Q: What surface does the binder cover? The target is an HPt domain-containing protein from Cytophagales, possibly just one domain of it.

Target: MFSSTQPILSINTTDISSLVGVVFEFFANPNENNLSLIKKNTQKVSEMNESVEKLKNWAWQYADLEYAKKQFQKTQEVEKVVETTYNSLGVLMKSNISEPIHDFLQSFEKLLKNLQSYRSILENDLKNEEIQKELKTLTKRKFNIA

Starting binder: MTIEEQVEEAFEEMARAFLEYRRSKNRGASPEQIERDQAAARRAGREAMRLFKQYLREIEENQ

Co-folded model of the target and the binder:
């Protein structure tokens, strides 16, 4: 049983579906209650963004290789869904439908950029670990200790 | 056509239909026209939601 002290990305596709659902509810019934739900979900996206910021501050330190691989794969998956969601909802920006929808879309843009940044950090960590491993292997071969 | 492209087209249609509904309300069209425009916007919204959920299920199945 491994320690549970390592932080993990807790965002999943179900979370994204729940967040976006209120946009569809607004288009079905455009009222103040549904606008309020959009504002509430914008705050939830902001909280997701803060959690990614905390992971970024942690990921550069002492993650082992297996942790970094798992986080990289998960981050790529979530990034893909957030990117597709943002691009799909992006047509609503042209439409100038309402300021709460505009703010909601901007919060997704921030989340996407932050996920991309985190993925880049993880990718660089993985490359650095592989380079150090190869340098150690080449050093052993070069010295050829009997 | 990819599921991603279908989702984008569905969101475009949802936005277009909603704007037609808002336009008919703002210009004081007949109650019957406003109701038709609202029903069309709701149908487009339901279709967009259906395709978006399908897309998310396909991403989960391929992970």

A: Its two helices cover a largely helical face, with hydrophobic target residues such as V20, F24, V81 and L92 among polar neighbors. All structures and binding effects here are computed, not measured. Each step makes one replacement in the template, the best binder so far.

Q: Binder R22, in the first helix, grazes target S95 and N96. What happens to affinity with R22->Q?

A: Predicted affinity holds steady, so the template stays. Glutamine only brushes target I97, suggesting that neither side chain contributes much.

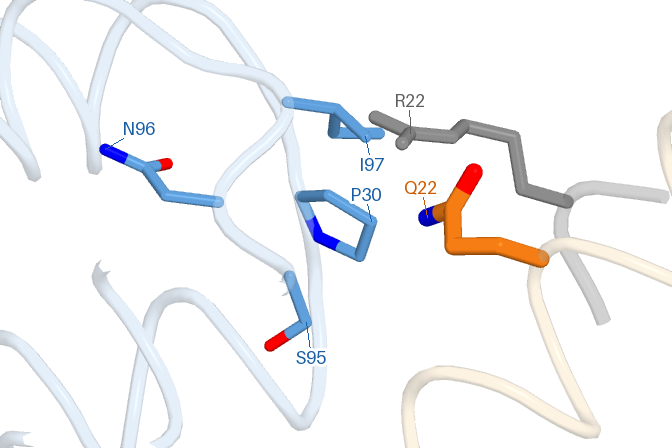
R22->Q near target S95, N96 and I97, with the old side chain gray, the new one orange and target residues blue. Only one of the repeated predictions is pictured each time, with dashes for its possible hydrogen bonds; the text follows the consensus of the predictions, so the two can differ.

Q: Binder Y55, in the second helix, touches and hydrogen-bonds to target T84. What does Y55->F do?

A: It enhances predicted binding and enters the template. Phenylalanine lies against target K80, V81 and T84. The hydroxyl may have been a poor fit despite its hydrogen bond.

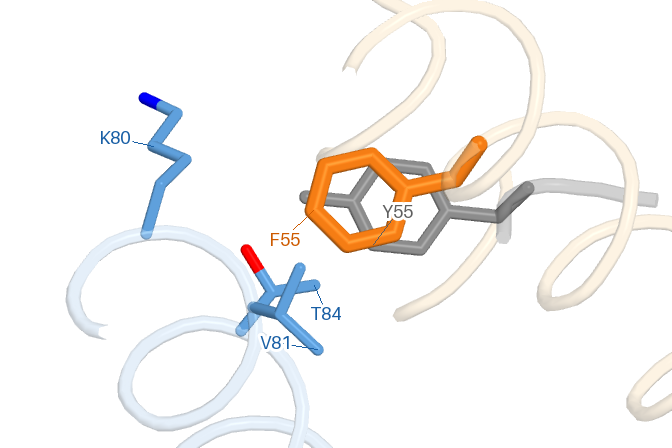
Y55->F with target K80, V81 and T84.

Q: Binder F11, in the first helix, contacts target V20, F24, S88, L89 and L92. Does F11->S improve, impair or maintain binding?

A: It likely maintains binding, and the template keeps F11. Serine touches target S88 and hydrogen-bonds to its backbone. Binder F18 gains contacts with target F26, P30 and I97, perhaps offsetting the lost ring.

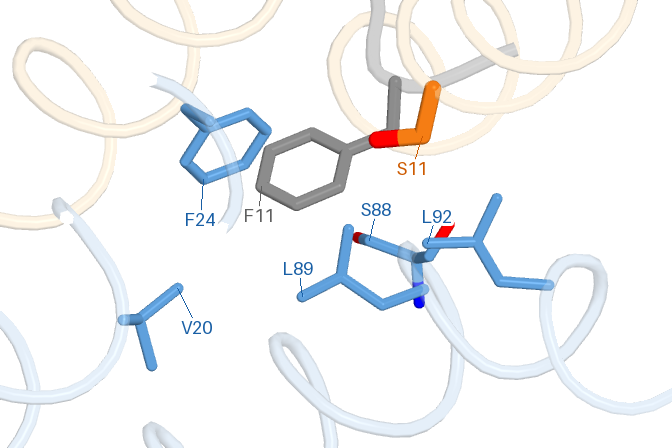
F11->S with target F24, S88, L89 and L92.

Q: Binder G45, in the second helix, sits just within reach of target F24. Is the G45->Y variant tighter or looser?

A: Looser, by prediction, so it is dropped. Tyrosine meets target F24, but binder M49 loses its contact there, as though the ring displaces a useful neighbor.

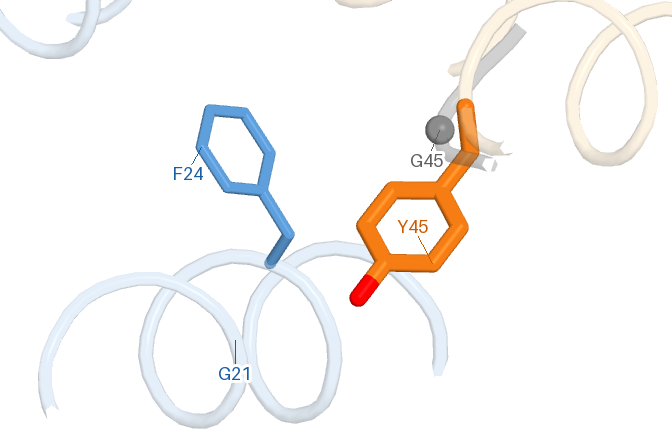
G45->Y with target G21 and F24.

Q: Binder A48, a turn further along, rests on target F24. What happens to affinity with A48->E?

A: Predicted affinity falls sharply, and alanine stays. No reliable bound arrangement emerges. Burying a larger, charged group against a hydrophobic ring is probably costly.

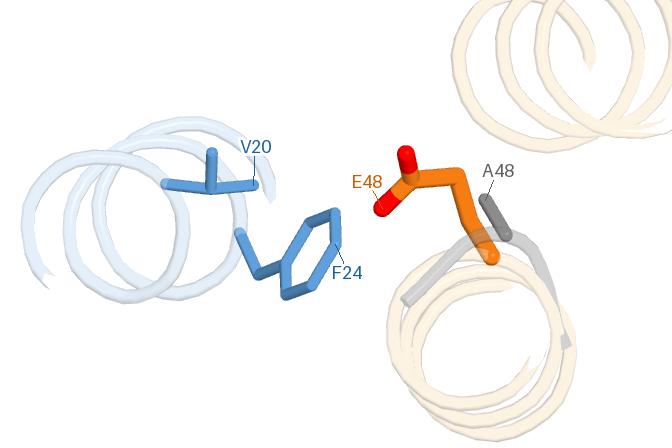
A48->E with target V20 and F24.

Q: What does F11->Y do to binding, given that binder F11 sits among target V20, F24, S88, L89 and L92?

A: It severely impairs predicted binding and is discarded. The binder's placement becomes uncertain. Since serine is tolerated, the likely trouble is a lack of room for the added hydroxyl.

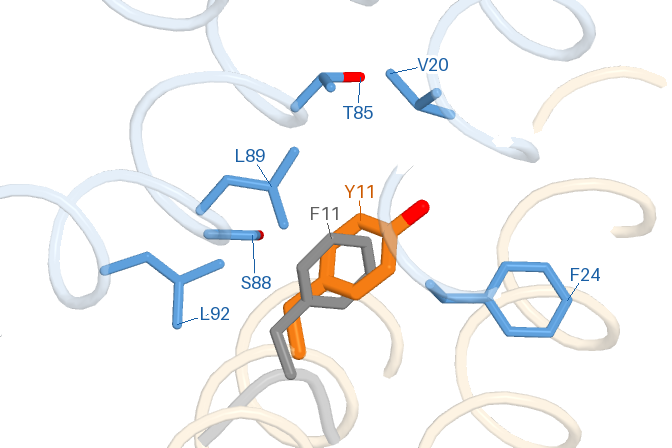
F11->Y with target V20, F24, S88, L89 and L92.

Q: Binder F52, in the second helix, lies against target S17, V20 and T85. How should F52->A affect binding?

A: It likely impairs binding greatly, so F52 stays. The complex cannot be modelled with confidence. Alanine presumably leaves the ring's space empty.

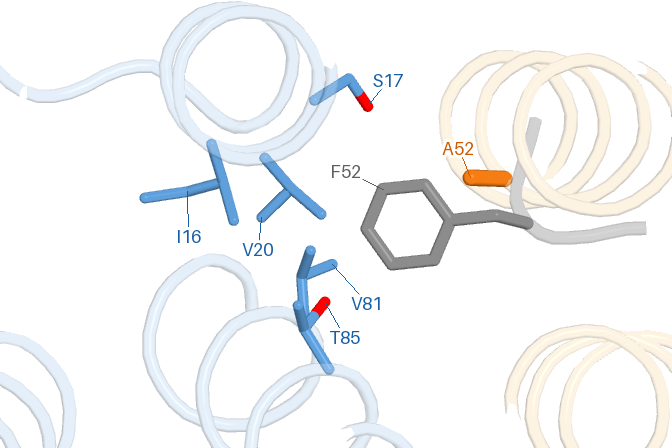
F52->A with target S17, V20 and T85.

Q: Binder E60, late in the second helix, hydrogen-bonds to target T13. Is E60->R tighter or looser?

A: Neither; predicted affinity roughly matches the unchanged template. Arginine skims target T13, T14 and E77, while binder R42 gains a hydrogen bond to target N29. This edge seems to accept either charge.

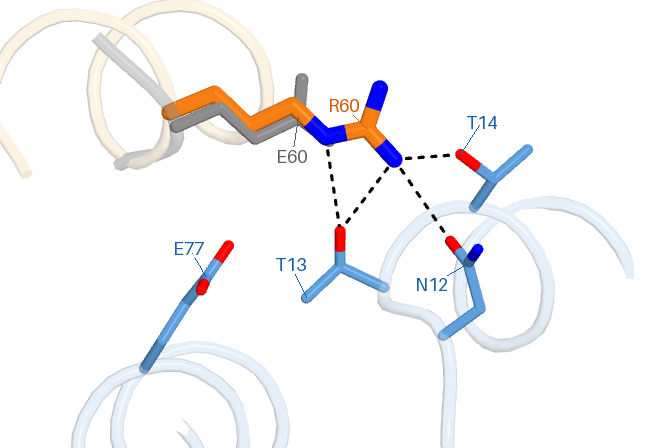
E60->R with target T13, T14 and E77.

Q: What happens to affinity when F52->L replaces the binder's ring beside target S17, V20 and T85?

A: Computed affinity falls steeply, and leucine is rejected. With no dependable placement, the cause is unclear, but a branched side chain may not fill the space as a flat ring does.

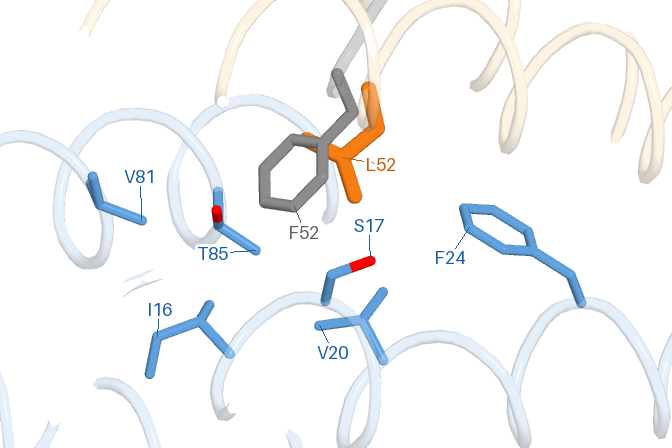
F52->L with target S17, V20, F24 and T85.

Q: Binder E12, in the first helix, leans on target V91. What does E12->Q do?

A: It leaves predicted binding essentially unchanged and is not adopted. Glutamine also touches target V91, so the contact probably depends on the shared carbon stem more than on charge.

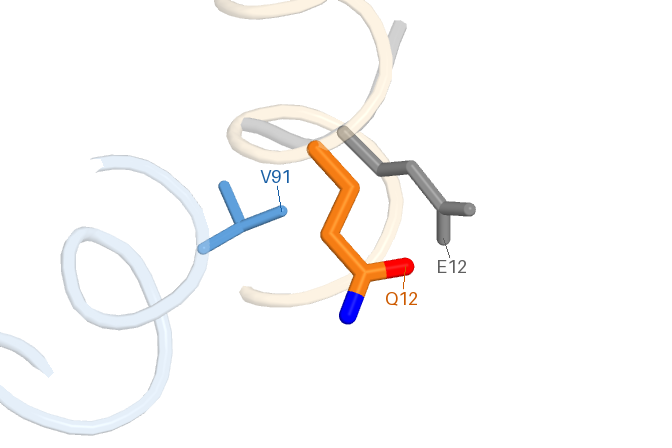
E12->Q with target V91.

Q: Does F52->G, removing the binder side chain that meets target S17, V20 and T85, improve, impair or maintain binding?

A: It likely impairs binding heavily, and the template stands. No trustworthy complex results. Glycine offers no packing and may also loosen the helix.

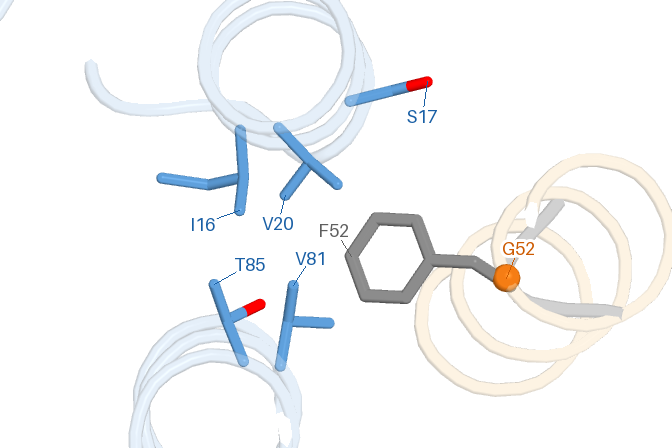
F52->G, overlaid on the template's pose, with target S17, V20 and T85.

Q: Is the binder tighter or looser with F52->M at that same patch of target S17, V20 and T85?

A: Much looser, by prediction, so methionine is set aside. The binding position is again unresolved. Even a long, flexible hydrophobic chain seems unable to replace the ring.

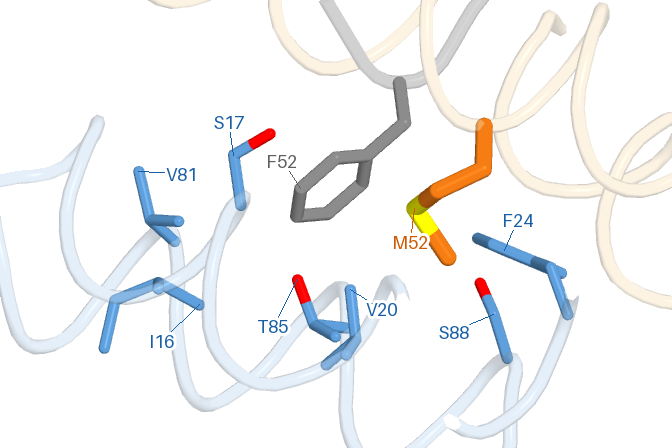
F52->M with target S17, V20, F24 and T85.

Q: What happens to affinity with F52->Y, where the binder's phenylalanine touches target S17, V20 and T85?

A: Predicted affinity rises substantially, and Y52 joins the template. Tyrosine keeps the contacts with target S17 and V20 and hydrogen-bonds to T85, while binder L19 regains contact with target S95. Preserving the ring while adding a polar partner may explain the gain.

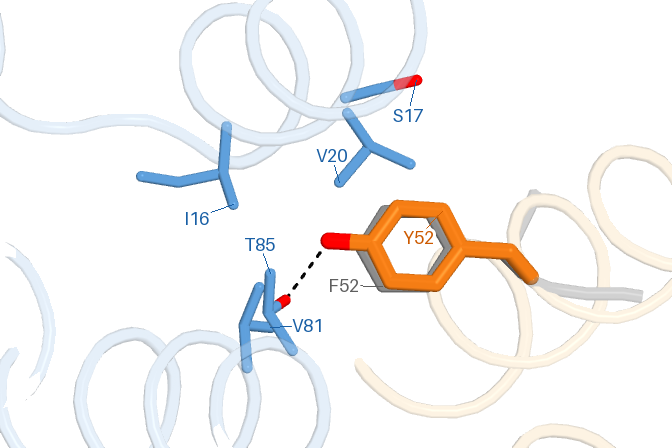
F52->Y with target S17, V20 and T85.

Q: Binder M49, in the second helix, rests against target F24. What does M49->R do?

A: It enhances predicted binding and is carried forward. Arginine still contacts target F24 and adds a salt bridge with E25. Its long stem probably does methionine's job while its tip pairs with the acid.

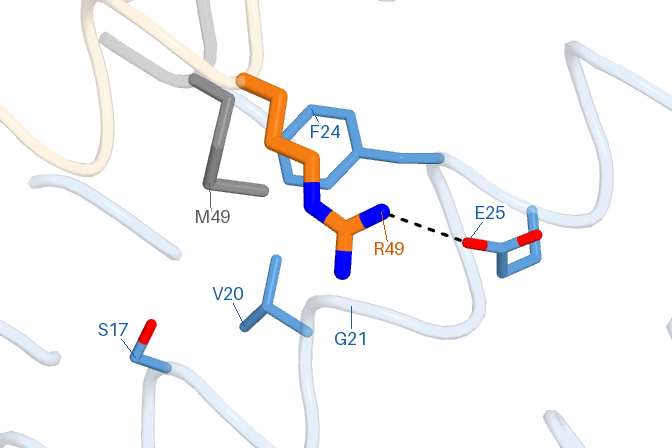
M49->R with target F24 and E25.

Q: Binder Y52 now touches target S17, V20 and F24 and hydrogen-bonds to T85. How should Y52->F affect binding?

A: It likely maintains binding, and Y52 stays. Phenylalanine contacts target V20 and F24 without the hydrogen bond. The hydroxyl thus seems dispensable with binder R49 present, and the contacts do not explain why it mattered so much before.

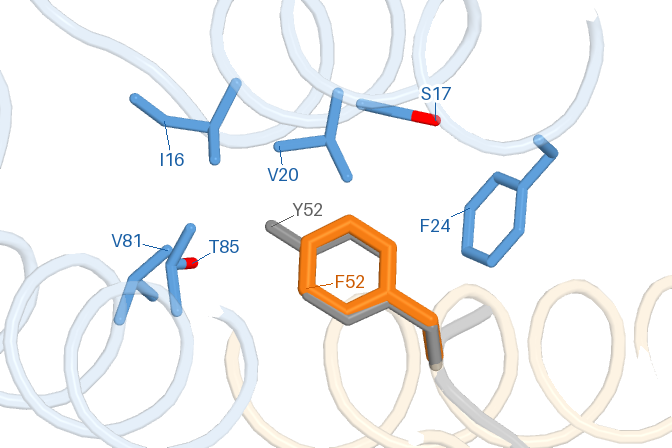
Y52->F with target V20, F24 and T85.

Q: Binder F55 lies against target K80, V81 and T84. Is F55->N tighter or looser?

A: Neither, by prediction, so F55 remains. Asparagine only grazes target T84, and binder E4 loses its salt bridge with target K80. Binder E8 and F11 gain contact with target V91, and binder Y21 with target P30, which may compensate.

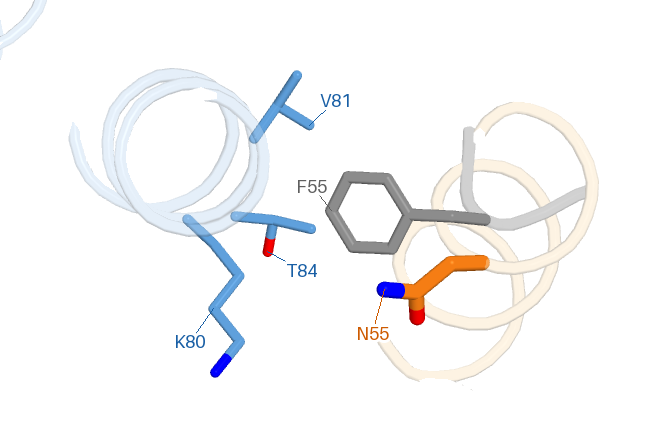
F55->N with target K80, V81 and T84.

Q: Binder A15, in the first helix, lightly touches target F27, L92, S95 and I97. What happens to affinity with A15->L?

A: Predicted affinity holds steady, and alanine is kept. Leucine fits against target L92, S95 and I97, and binder E12 gains a salt bridge with target K94. However, binder F18 loses target F26, and binder R22 loses a hydrogen bond to target I97's backbone, so the effects may cancel.

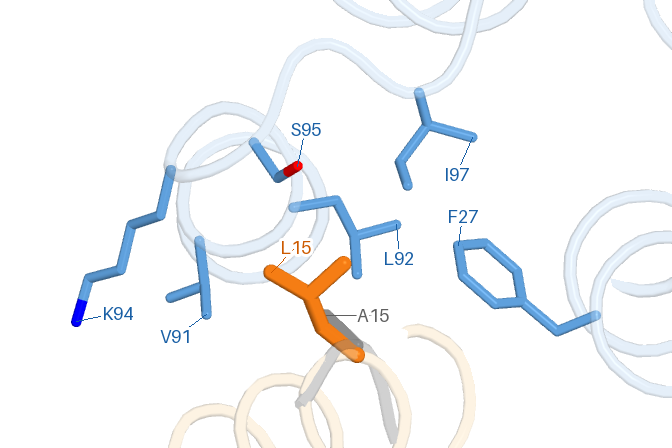
A15->L with target L92, S95 and I97.

Q: Which design comes out best?

A: The one carrying Y55->F, F52->Y and M49->R. It has a confidently modelled interface and is predicted to bind far better than the start.

Final binder: MTIEEQVEEAFEEMARAFLEYRRSKNRGASPEQIERDQAAARRAGREARRLYKQFLREIEENQ

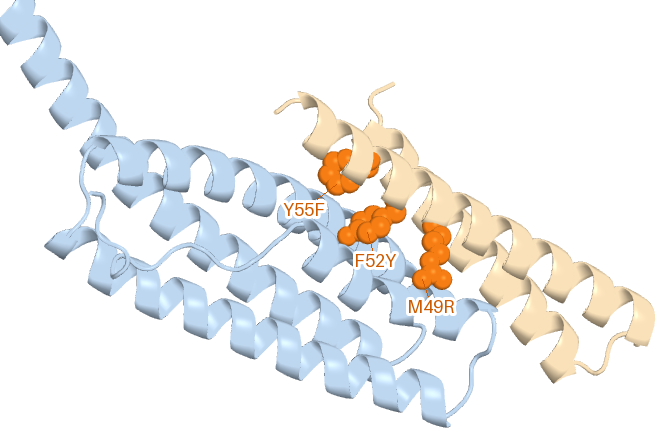
The final complex, with the target pale blue, the binder pale orange and side chains that differ from the start as orange spheres.

Q: What does this target want from a binder?

A: The predictions favor an aromatic ring at binder position 52, against target V20 and F24. Tyrosine can also reach target T85, though its advantage depends on the rest of the design. At binder 49 they favor arginine, spanning target F24 and E25. At binder 55, phenylalanine beats tyrosine, although asparagine does about as well in a later template.

Binder F11, M14, F18 and L19 cover the patch around target F24, F27, L92 and I97, while binder L56 and I59 meet target V81. Of these, only position 11 is varied, and it tolerates serine. Binder positions 12, 15, 22 and 60 accept their replacements without predicted gain.

The predictions argue against non-aromatic residues at binder 52, tyrosine at 11 or 45, and glutamate at 48. Small residues seem to suit binder positions 45 and 48, where the helix passes close to target F24.